The target is an alpha/beta hydrolase fold-3 domain-containing protein from Actinomycetes, possibly just one domain of it: MCLRARDENGPQIRLQALAYPAFDVPSEYPSFREYSDGPVLTAQDCTWFLDNYLSGPDDLDNPYAIPAAAETLAGLPSALVITAEVDPLRDSAEQYVDRLTADGVVAELHRYPGVFHSFFTEVGTLTAADEAVSEMAHLIGKTLLQ

The starting design is a 69-residue minibinder: GLSRRRLRRIYRMFRRIFRLIQRYVEEQGVSPAEAQRVYDAVRRLFGRTLAMLQANPFDSFFFVLPADQ

Structure prediction before any mutation:
């Protein structure tokens, strides 16, 4: 979405605030192997979802399907990326943040320890979910008041 | 699509975010018109986030704020 808006003179974007996003095929990253058995999201789940999401092998080089395929991330909006420690998608998302910073984008990464993929909806149950939702809310409010 | 139980959890999270933003905005002491502009933008944000969640195979949340309201 943000890459397409940048490249096609779409609407200007001020902020992308993302929870455990998938930016790349995760299979070659260490967290994919480390947390391949879950508990919430497994390596097999990731493979199944990508097979159903991608139209074919040419999509692996399409940055609008696989954002990590972009030649540059320069010009993308400021980012906050929240990751869960116990998540096969963790390292690919964190690597994308490193690329954002290297390409001159203001980007912040916050890994939450001890939680699983999809923990955001556990508000009222998990302290980390309450904290992550609070961090997200503060950034959104601050951005909208600027 | 999303199950009814998952949608209830998502809306509960959205309500929590909205209340936290309200508290932050009130603490900043901005005019009622400016506060209302922010609340309207947050409602639009949640609509976009939900739409992207339904298209997203990984259940990830995308809160994307455009420059215009």
């Amino acid at each position: 979405m943000c890459l397409r808006a940048r490249d096609e003179n779409g609407p200007q974007i001020r902020l992308q605030a993302l929870a455990y996003p998938a930016f790349d095929v995760p299979s070659e990253y260490p967290s994919f192997r480390e947390y391949s058995d879950g508990p919430v999201l497994t390596a097999q789940d990731c493979t199944w979802f990508l097979d159903n999401y991608l139209s074919g092998p040419d999509d692996l080089d399409n940055p609008y399907a696989i954002p990590a395929a972009a030649e540059t991330l320069a010009g993308l909006p400021s980012a906050l990326v929240i990751t869960a420690e116990v998540d096969p998608l963790r390292d690919s998302a964190e690597q994308y943040v490193d690329r954002l910073t290297a390409d001159g984008v203001v980007a912040e990464l916050h890994r939450y320890p001890g939680v699983f993929h999809s923990f955001f909806t556990e508000v009222g149950t998990l302290t980390a979910a309450d904290e992550a939702v609070s961090e997200m809310a503060h950034l959104i409010g601050k951005t909208l008041l600027q | 699509g999303l199950s009814r139980r998952r949608l209830r959890r998502i809306y509960r999270m959205f309500r929590r975010i909205f209340r936290l933003i309200q508290r932050y905005v009130e603490e900043q002491g901005v005019s009622p018109a400016e506060a209302q502009r922010v609340y309207d933008a947050v409602r639009r944000l949640f609509g976009r986030t939900l739409a992207m969640l339904q298209a997203n195979p990984f259940d990830s949340f995308f809160f994307v704020l455009p420059a215009d309201q």

The binder's two helices lie against a target helix running from about Asp130 to Leu145. Its strand, residues 61 to 66, pairs with the target's strand from Arg14 to Ala19, and the preceding loop sets binder Phe58 among target Ala22, Cys46, Phe49, Leu50 and Leu89.

All structures and binding effects here are computed predictions, not measurements. Each variant is built on and compared with the best design so far, called the template.

## Variant 1: Two arginines

Problem: Binder Arg12 and Arg37 hydrogen-bond to the target backbone at Val123 and Leu144, respectively. What do p.Arg12His and p.Arg37Asn do?

Solution: The pair is expected to make little difference, so the template stays. His12 rests on target Val123, Asn37 has no lasting contact, and binder Arg9 gains a bond to the backbone of target Thr121. Neither original bond seems essential.

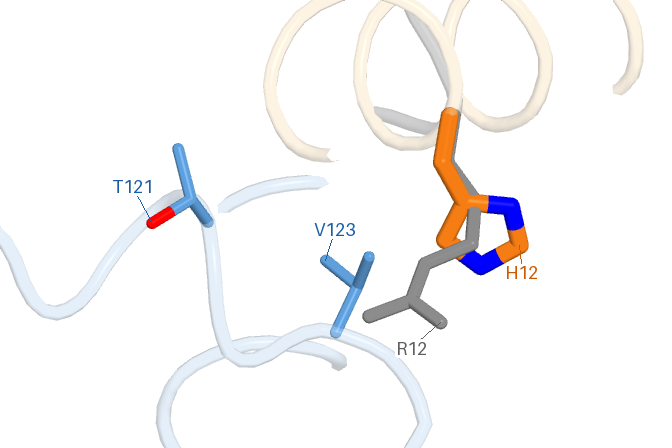
The replacement p.Arg12His near target Thr121 and Val123, with the old side chain gray, the new one orange and target residues blue. Dashes in these pictures mark polar contacts in a single prediction; the text counts only contacts that most of the models share.

## Variant 2: Entering the strand

Problem: Binder Ser60 bonds to the backbone of target Tyr20, while Phe61 touches target Ala19, Tyr20, Phe120 and Thr121. How do p.Ser60Phe and p.Phe61Trp fare?

Solution: They are expected to hurt and are dropped. Phe60 spreads over target Tyr20 to Ala22 without the hydrogen bond, and Trp61 loses packing against target Ala19 and Thr121. This corner may be too tight for so much bulk.

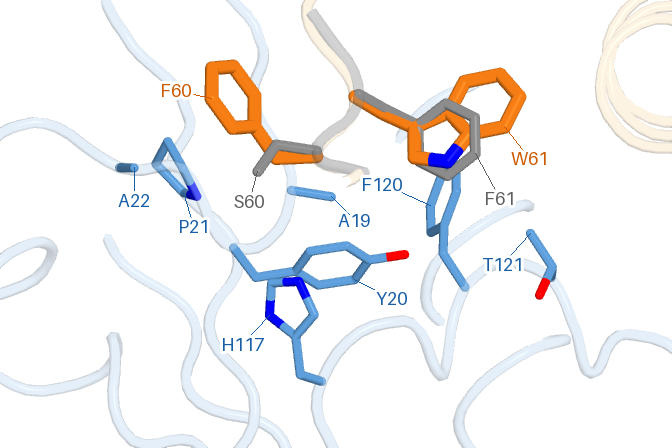
The replacements p.Ser60Phe and p.Phe61Trp beside target Ala19 to Ala22, Phe120 and Thr121.

## Variant 3: Smaller side chains

Problem: Binder Ile21 meets target Ala137 and Ile140, and Asp59 hydrogen-bonds to target Ser118. What follows from p.Ile21Val and p.Asp59Gly?

Solution: Predicted binding holds steady, and the template is unchanged. Val21 keeps both partners, while Gly59 only grazes target Tyr20, suggesting that the lost bond is dispensable.

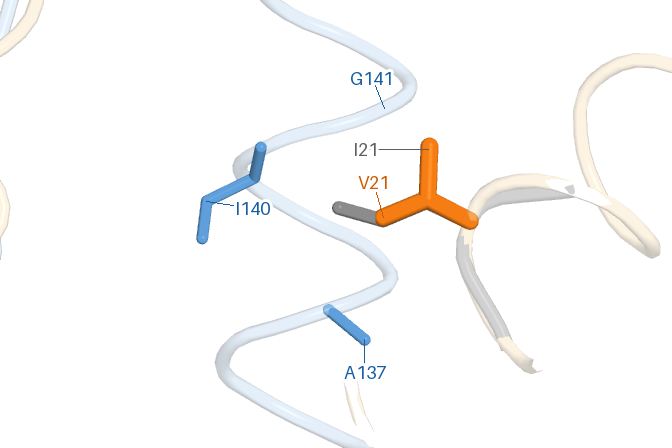
The replacement p.Ile21Val facing target Ala137, Ile140 and Gly141.

## Variant 4: Nonpolar exchanges

Problem: Binder Ile17 sits against target Val133 and Ala137, and Pro57 against target Phe49 and Tyr53. Do p.Ile17Leu and p.Pro57Ile matter?

Solution: Their expected effect is neutral, and neither is kept. Both retain the old partners, and Leu17 adds target Met136. These nonpolar side chains apparently do much the same job.

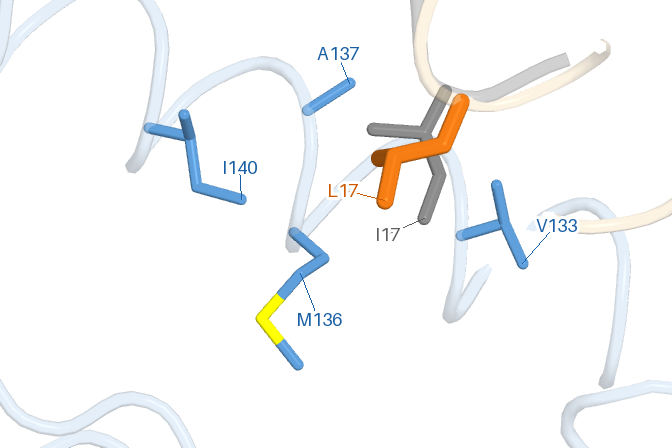
The replacement p.Ile17Leu among target Val133, Met136, Ala137 and Ile140.

## Variant 5: Positions 52 and 61

Problem: Met52, in the binder's second helix, touches target Met1, and Phe61 lies against target Ala19, Tyr20, Phe120 and Thr121. What about p.Met52Glu with p.Phe61Leu?

Solution: This variant is expected to help and becomes the template. Glu52 has no stable partner, while Leu61 keeps the strand pairing and all its neighbors except target Thr121. Binder Asp59 also loses its hydrogen bond. Leucine may fit more comfortably, but the contacts do not explain the gain, and neither replacement can be credited alone.

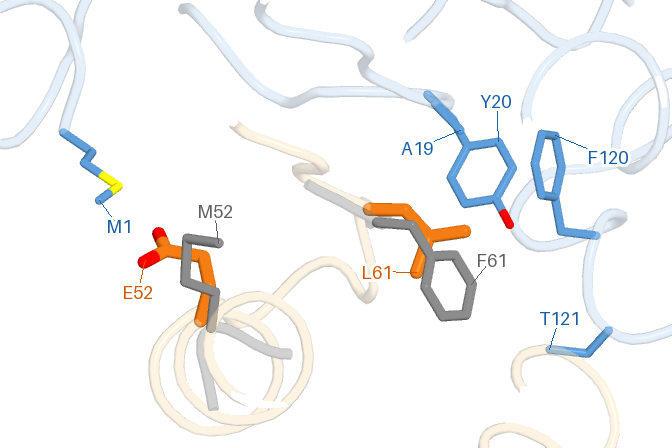
The replacements p.Met52Glu and p.Phe61Leu with target Met1, Ala19, Tyr20, Phe120 and Thr121.

## Variant 6: The middle of the strand

Problem: Binder Phe63 contacts target Ala17, Met136 and Ile140, while Gln28, in the first helix, touches target Leu145. What happens with p.Gln28Asn and p.Phe63Trp?

Solution: Together they are expected to hurt, so the template stands. Both keep their partners, though binder Leu61 loses target Tyr20. The larger ring might disturb the strand's seating, but the contacts offer little evidence.

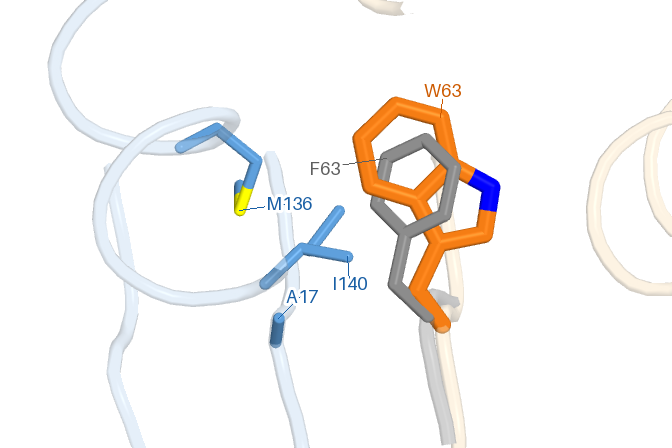
The replacement p.Phe63Trp against target Ala17, Met136 and Ile140.

## Variant 7: Two isoleucines

Problem: Binder Ile17 touches target Val133 and Ala137, and Ile21 touches target Ala137 and Ile140. How do p.Ile17Met and p.Ile21Val compare?

Solution: No real change is expected, and the template remains. Met17 trades target Ala137 for Met136, and Val21 lets go of target Ile140. This helix face seems tolerant of different shapes.

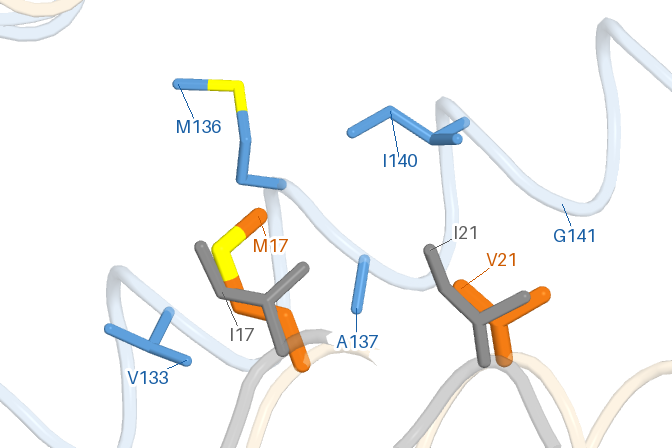
The replacements p.Ile17Met and p.Ile21Val along target Val133, Met136, Ala137 and Ile140.

## Variant 8: Loop and strand together

Problem: Binder Pro57 meets target Phe49 and Tyr53, and Asp59 skims target Ser118. Phe63 contacts target Ala17, Met136 and Ile140, and Leu65 contacts target Leu15, Ile140 and Thr143. What comes of p.Pro57Ser, p.Asp59Glu, p.Phe63Trp and p.Leu65Ala?

Solution: The set is expected to hurt and is discarded. Glu59 bonds to target Ser118 and Trp63 keeps its neighbors, but Ser57 loses target Tyr53 and Ala65 retains only backbone bonds. Lost nonpolar packing is a plausible cause, and tryptophan may contribute too.

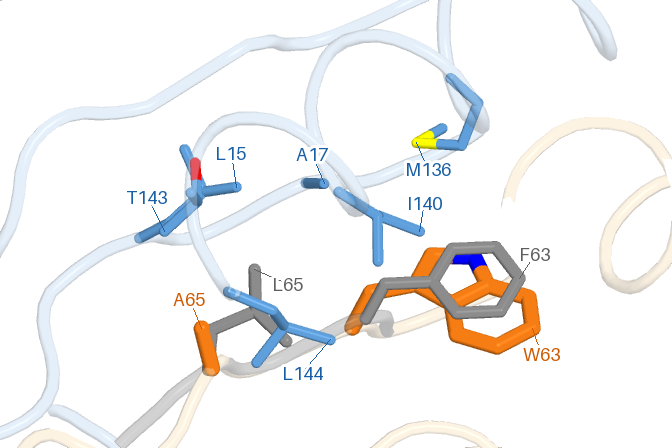
The replacements p.Phe63Trp and p.Leu65Ala near target Leu15, Ala17, Met136, Ile140 and Thr143.

## Variant 9: Helix, strand and tail

Problem: Binder Ile17 and Ile21 together cover target Val133, Ala137 and Ile140. Phe62 rests on target Leu18, and the terminal Gln69 brushes target Leu144. What if p.Ile17Met and p.Ile21Val come with p.Phe62Glu and p.Gln69Asp?

Solution: The combination is expected to help, and all four enter the template. Met17 touches target Val133, Met136 and Ala137, while Val21 keeps only the last. Glu62 stays on target Leu18, and Asp69 lightly touches target Arg14 and Leu144.

The helix pair was neutral in variant 7, so the gain probably needs one or both acidic residues. Attraction to target Arg14 is possible, though so faint a contact explains little.

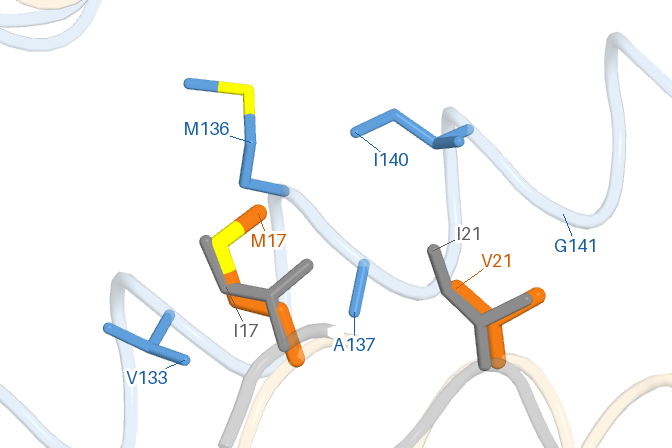
The replacements p.Ile17Met and p.Ile21Val opposite target Val133, Met136, Ala137 and Ile140.

## Variant 10: Two tyrosines

Problem: Binder Pro57 lies on target Phe49 and Tyr53, and Leu65 now meets target Leu15, Thr143 and Leu144. What do p.Pro57Tyr and p.Leu65Tyr bring?

Solution: They are expected to hurt, and neither carries forward. Tyr57 adds target Asn52, but Tyr65 loses target Thr143, and binder Ala41 parts from target Leu144. A ring may fit poorly in leucine's space.

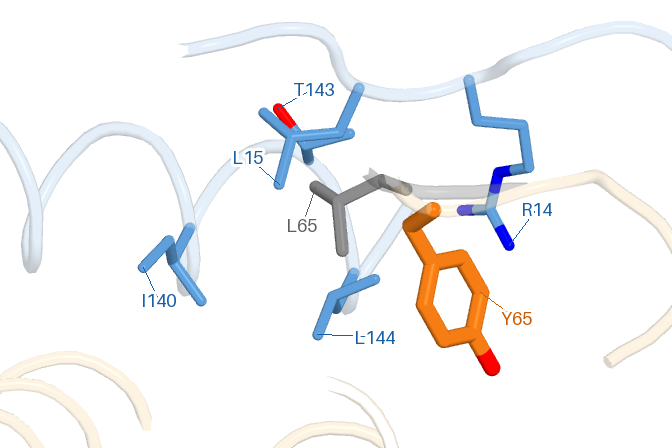
The replacement p.Leu65Tyr beside target Leu15, Ile140, Thr143 and Leu144.

## Variant 11: Rings on the first helix

Problem: Binder Met17 touches target Val133, Met136 and Ala137, and Tyr24 covers target His138, Gly141, Lys142 and Leu145. How do p.Met17Phe and p.Tyr24Trp perform?

Solution: The prediction is about level, leaving the template in place. Trp24 covers the same patch. Phe17 reaches target Ile140 as binder Phe63 loses it, so packing may simply be redistributed.

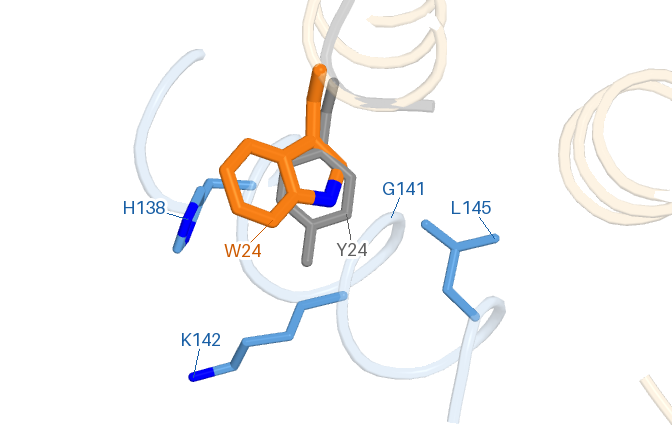
The replacement p.Tyr24Trp over target His138, Gly141, Lys142 and Leu145.

## Variant 12: Charges on the helices

Problem: Binder Arg9 forms a salt bridge with target Glu122, and Met13 touches target Phe120. Glu34 grazes target Leu145, and Val38 meets target Leu144 and Leu145. What results from p.Arg9Glu, p.Met13Glu, p.Glu34Leu and p.Val38Phe?

Solution: This variant is expected to hurt badly and is rejected. Glu9 and Leu34 have no steady partners, and Glu13 lies against target Phe120 while bonding to the backbone of target Thr121. Phe38 keeps its contacts, but binder Val30, Arg37 and Ala41 lose theirs. Likely contributors are the broken salt bridge, negative charge near an acidic and partly nonpolar patch, and crowding by the ring.

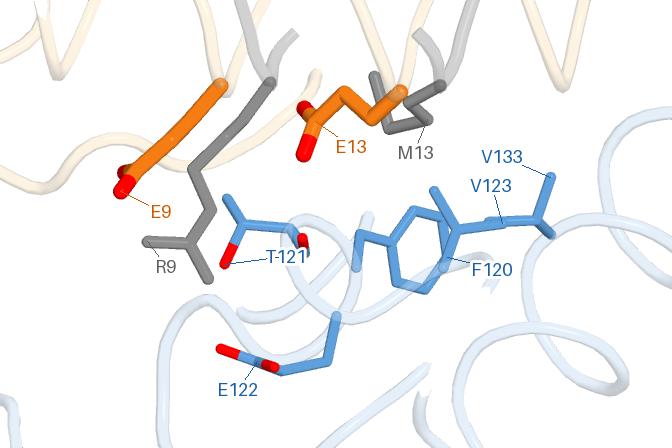
The replacements p.Arg9Glu and p.Met13Glu near target Phe120 to Val123 and Val133.

## Variant 13: Both strand leucines

Problem: Binder Arg12 bonds to the backbone of target Thr121, and Ala41 touches target Leu144. Leu61 meets target Ala19, Tyr20 and Phe120, and Leu65 meets target Leu15, Thr143 and Leu144. What about p.Arg12Tyr, p.Ala41Gln, p.Leu61Ala and p.Leu65Met?

Solution: The four are expected to hurt, so the template stays. Tyr12 swaps the bond for contact with target Val123, Gln41 keeps its partner, and Met65 adds target Ile140. Ala61 retains only backbone pairing, which makes its lost packing a reasonable suspect.

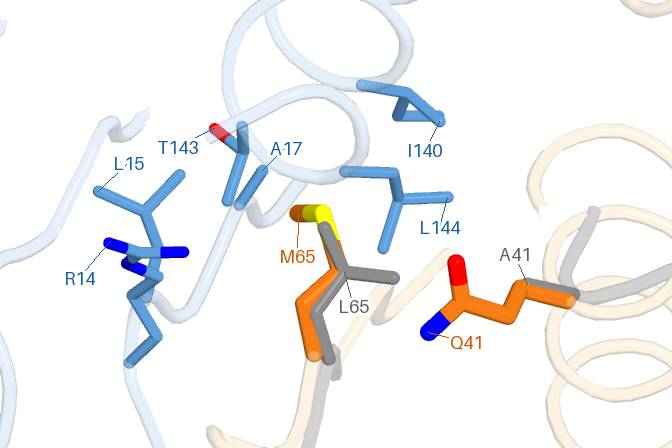
The replacements p.Leu65Met and p.Ala41Gln around target Leu15, Ile140, Thr143 and Leu144.

## Variant 14: Flanking the strand

Problem: Binder Asp59 only skims target Tyr20 and Ser118, as Pro66 does target Gln12 to Arg14. Do p.Asp59Ser and p.Pro66Leu shift the balance?

Solution: They are expected neither to help nor to hurt, and are not kept. Ser59 stays loosely engaged, and Leu66 reaches target Pro11, perhaps too peripheral a contact to matter.

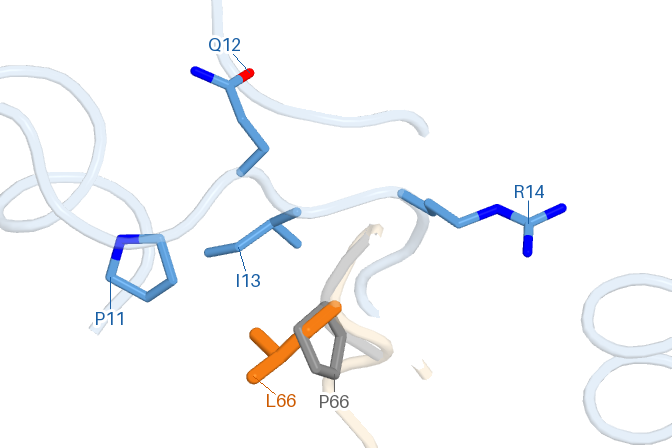
The replacement p.Pro66Leu alongside target Pro11 to Arg14.

## Variant 15: Positions 17 and 66

Problem: Binder Met17 rests on target Val133, Met136 and Ala137, while Pro66 brushes target Gln12 to Arg14. What do p.Met17Tyr and p.Pro66Tyr do?

Solution: Expected binding is much the same, and the template holds. Tyr17 adds target Ile140 and Tyr66 meets target Pro11 and Ile13, but binder Arg16, Leu20 and Val25 each give up some packing. Gains and losses may cancel.

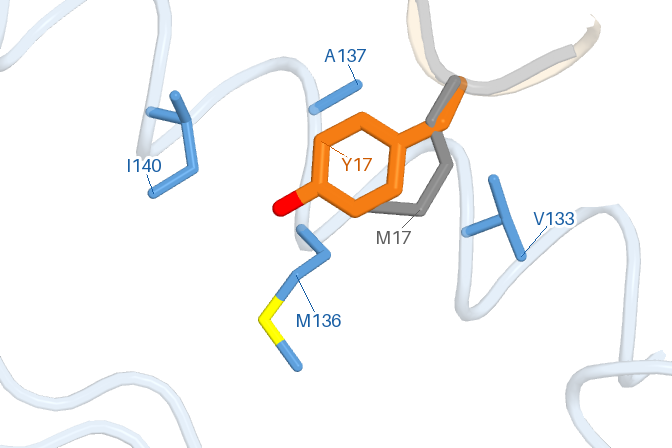
The replacement p.Met17Tyr among target Val133, Met136, Ala137 and Ile140.

## Variant 16: An aspartate and an arginine

Problem: Binder Glu34 grazes target Leu145, and Leu65 sits among target Leu15, Thr143 and Leu144. How do p.Glu34Asp and p.Leu65Arg fare?

Solution: The pair is expected to hurt and is set aside. Asp34 has no lasting contact, and Arg65 keeps the backbone pairing but loses target Thr143. A charge in this largely nonpolar spot is the likelier cause.

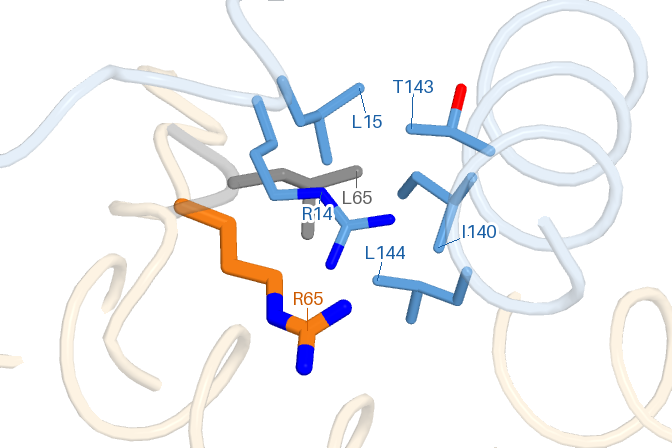
The replacement p.Leu65Arg near target Arg14, Leu15, Ile140, Thr143 and Leu144.

## What the target wants

The best design overall is variant 9, which is predicted to bind better than the start and has a confidently modelled interface. It carries p.Ile17Met, p.Ile21Val, p.Met52Glu, p.Phe61Leu, p.Phe62Glu and p.Gln69Asp: GLSRRRLRRIYRMFRRMFRLVQRYVEEQGVSPAEAQRVYDAVRRLFGRTLAELQANPFDSLEFVLPADD

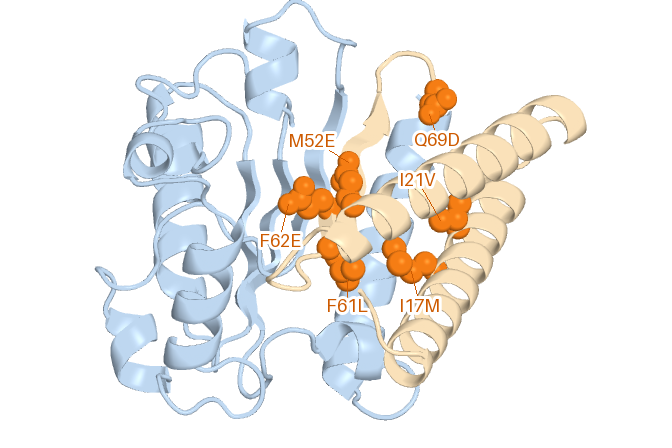
The final complex, with the target pale blue, the binder pale orange and side chains that differ from the start as orange spheres.

The predictions favor a binder strand paired with the target's, with nonpolar side chains of particular sizes: leucine at 61, phenylalanine at 63 and leucine at 65. Every variant replacing Leu65 is expected to hurt, though none changes it alone. Binder Phe58 also sits in a nonpolar pocket, but its importance is untested.

On the helices, the predictions accept varied nonpolar or aromatic residues at binder position 17, isoleucine or valine at 21, and tyrosine or tryptophan at 24. They favor keeping Arg9 opposite target Glu122, along with binder Met13 and Val38. Positions 59 and 66 look permissive, and acidic residues appear welcome at 52, 62 and 69.

Judging from combined replacements, the predictions disfavor acids at binder positions 9 and 13, bulky rings at 38 and 60, alanine or tryptophan at 61, tryptophan at 63, and tiny, aromatic or positively charged side chains at 65.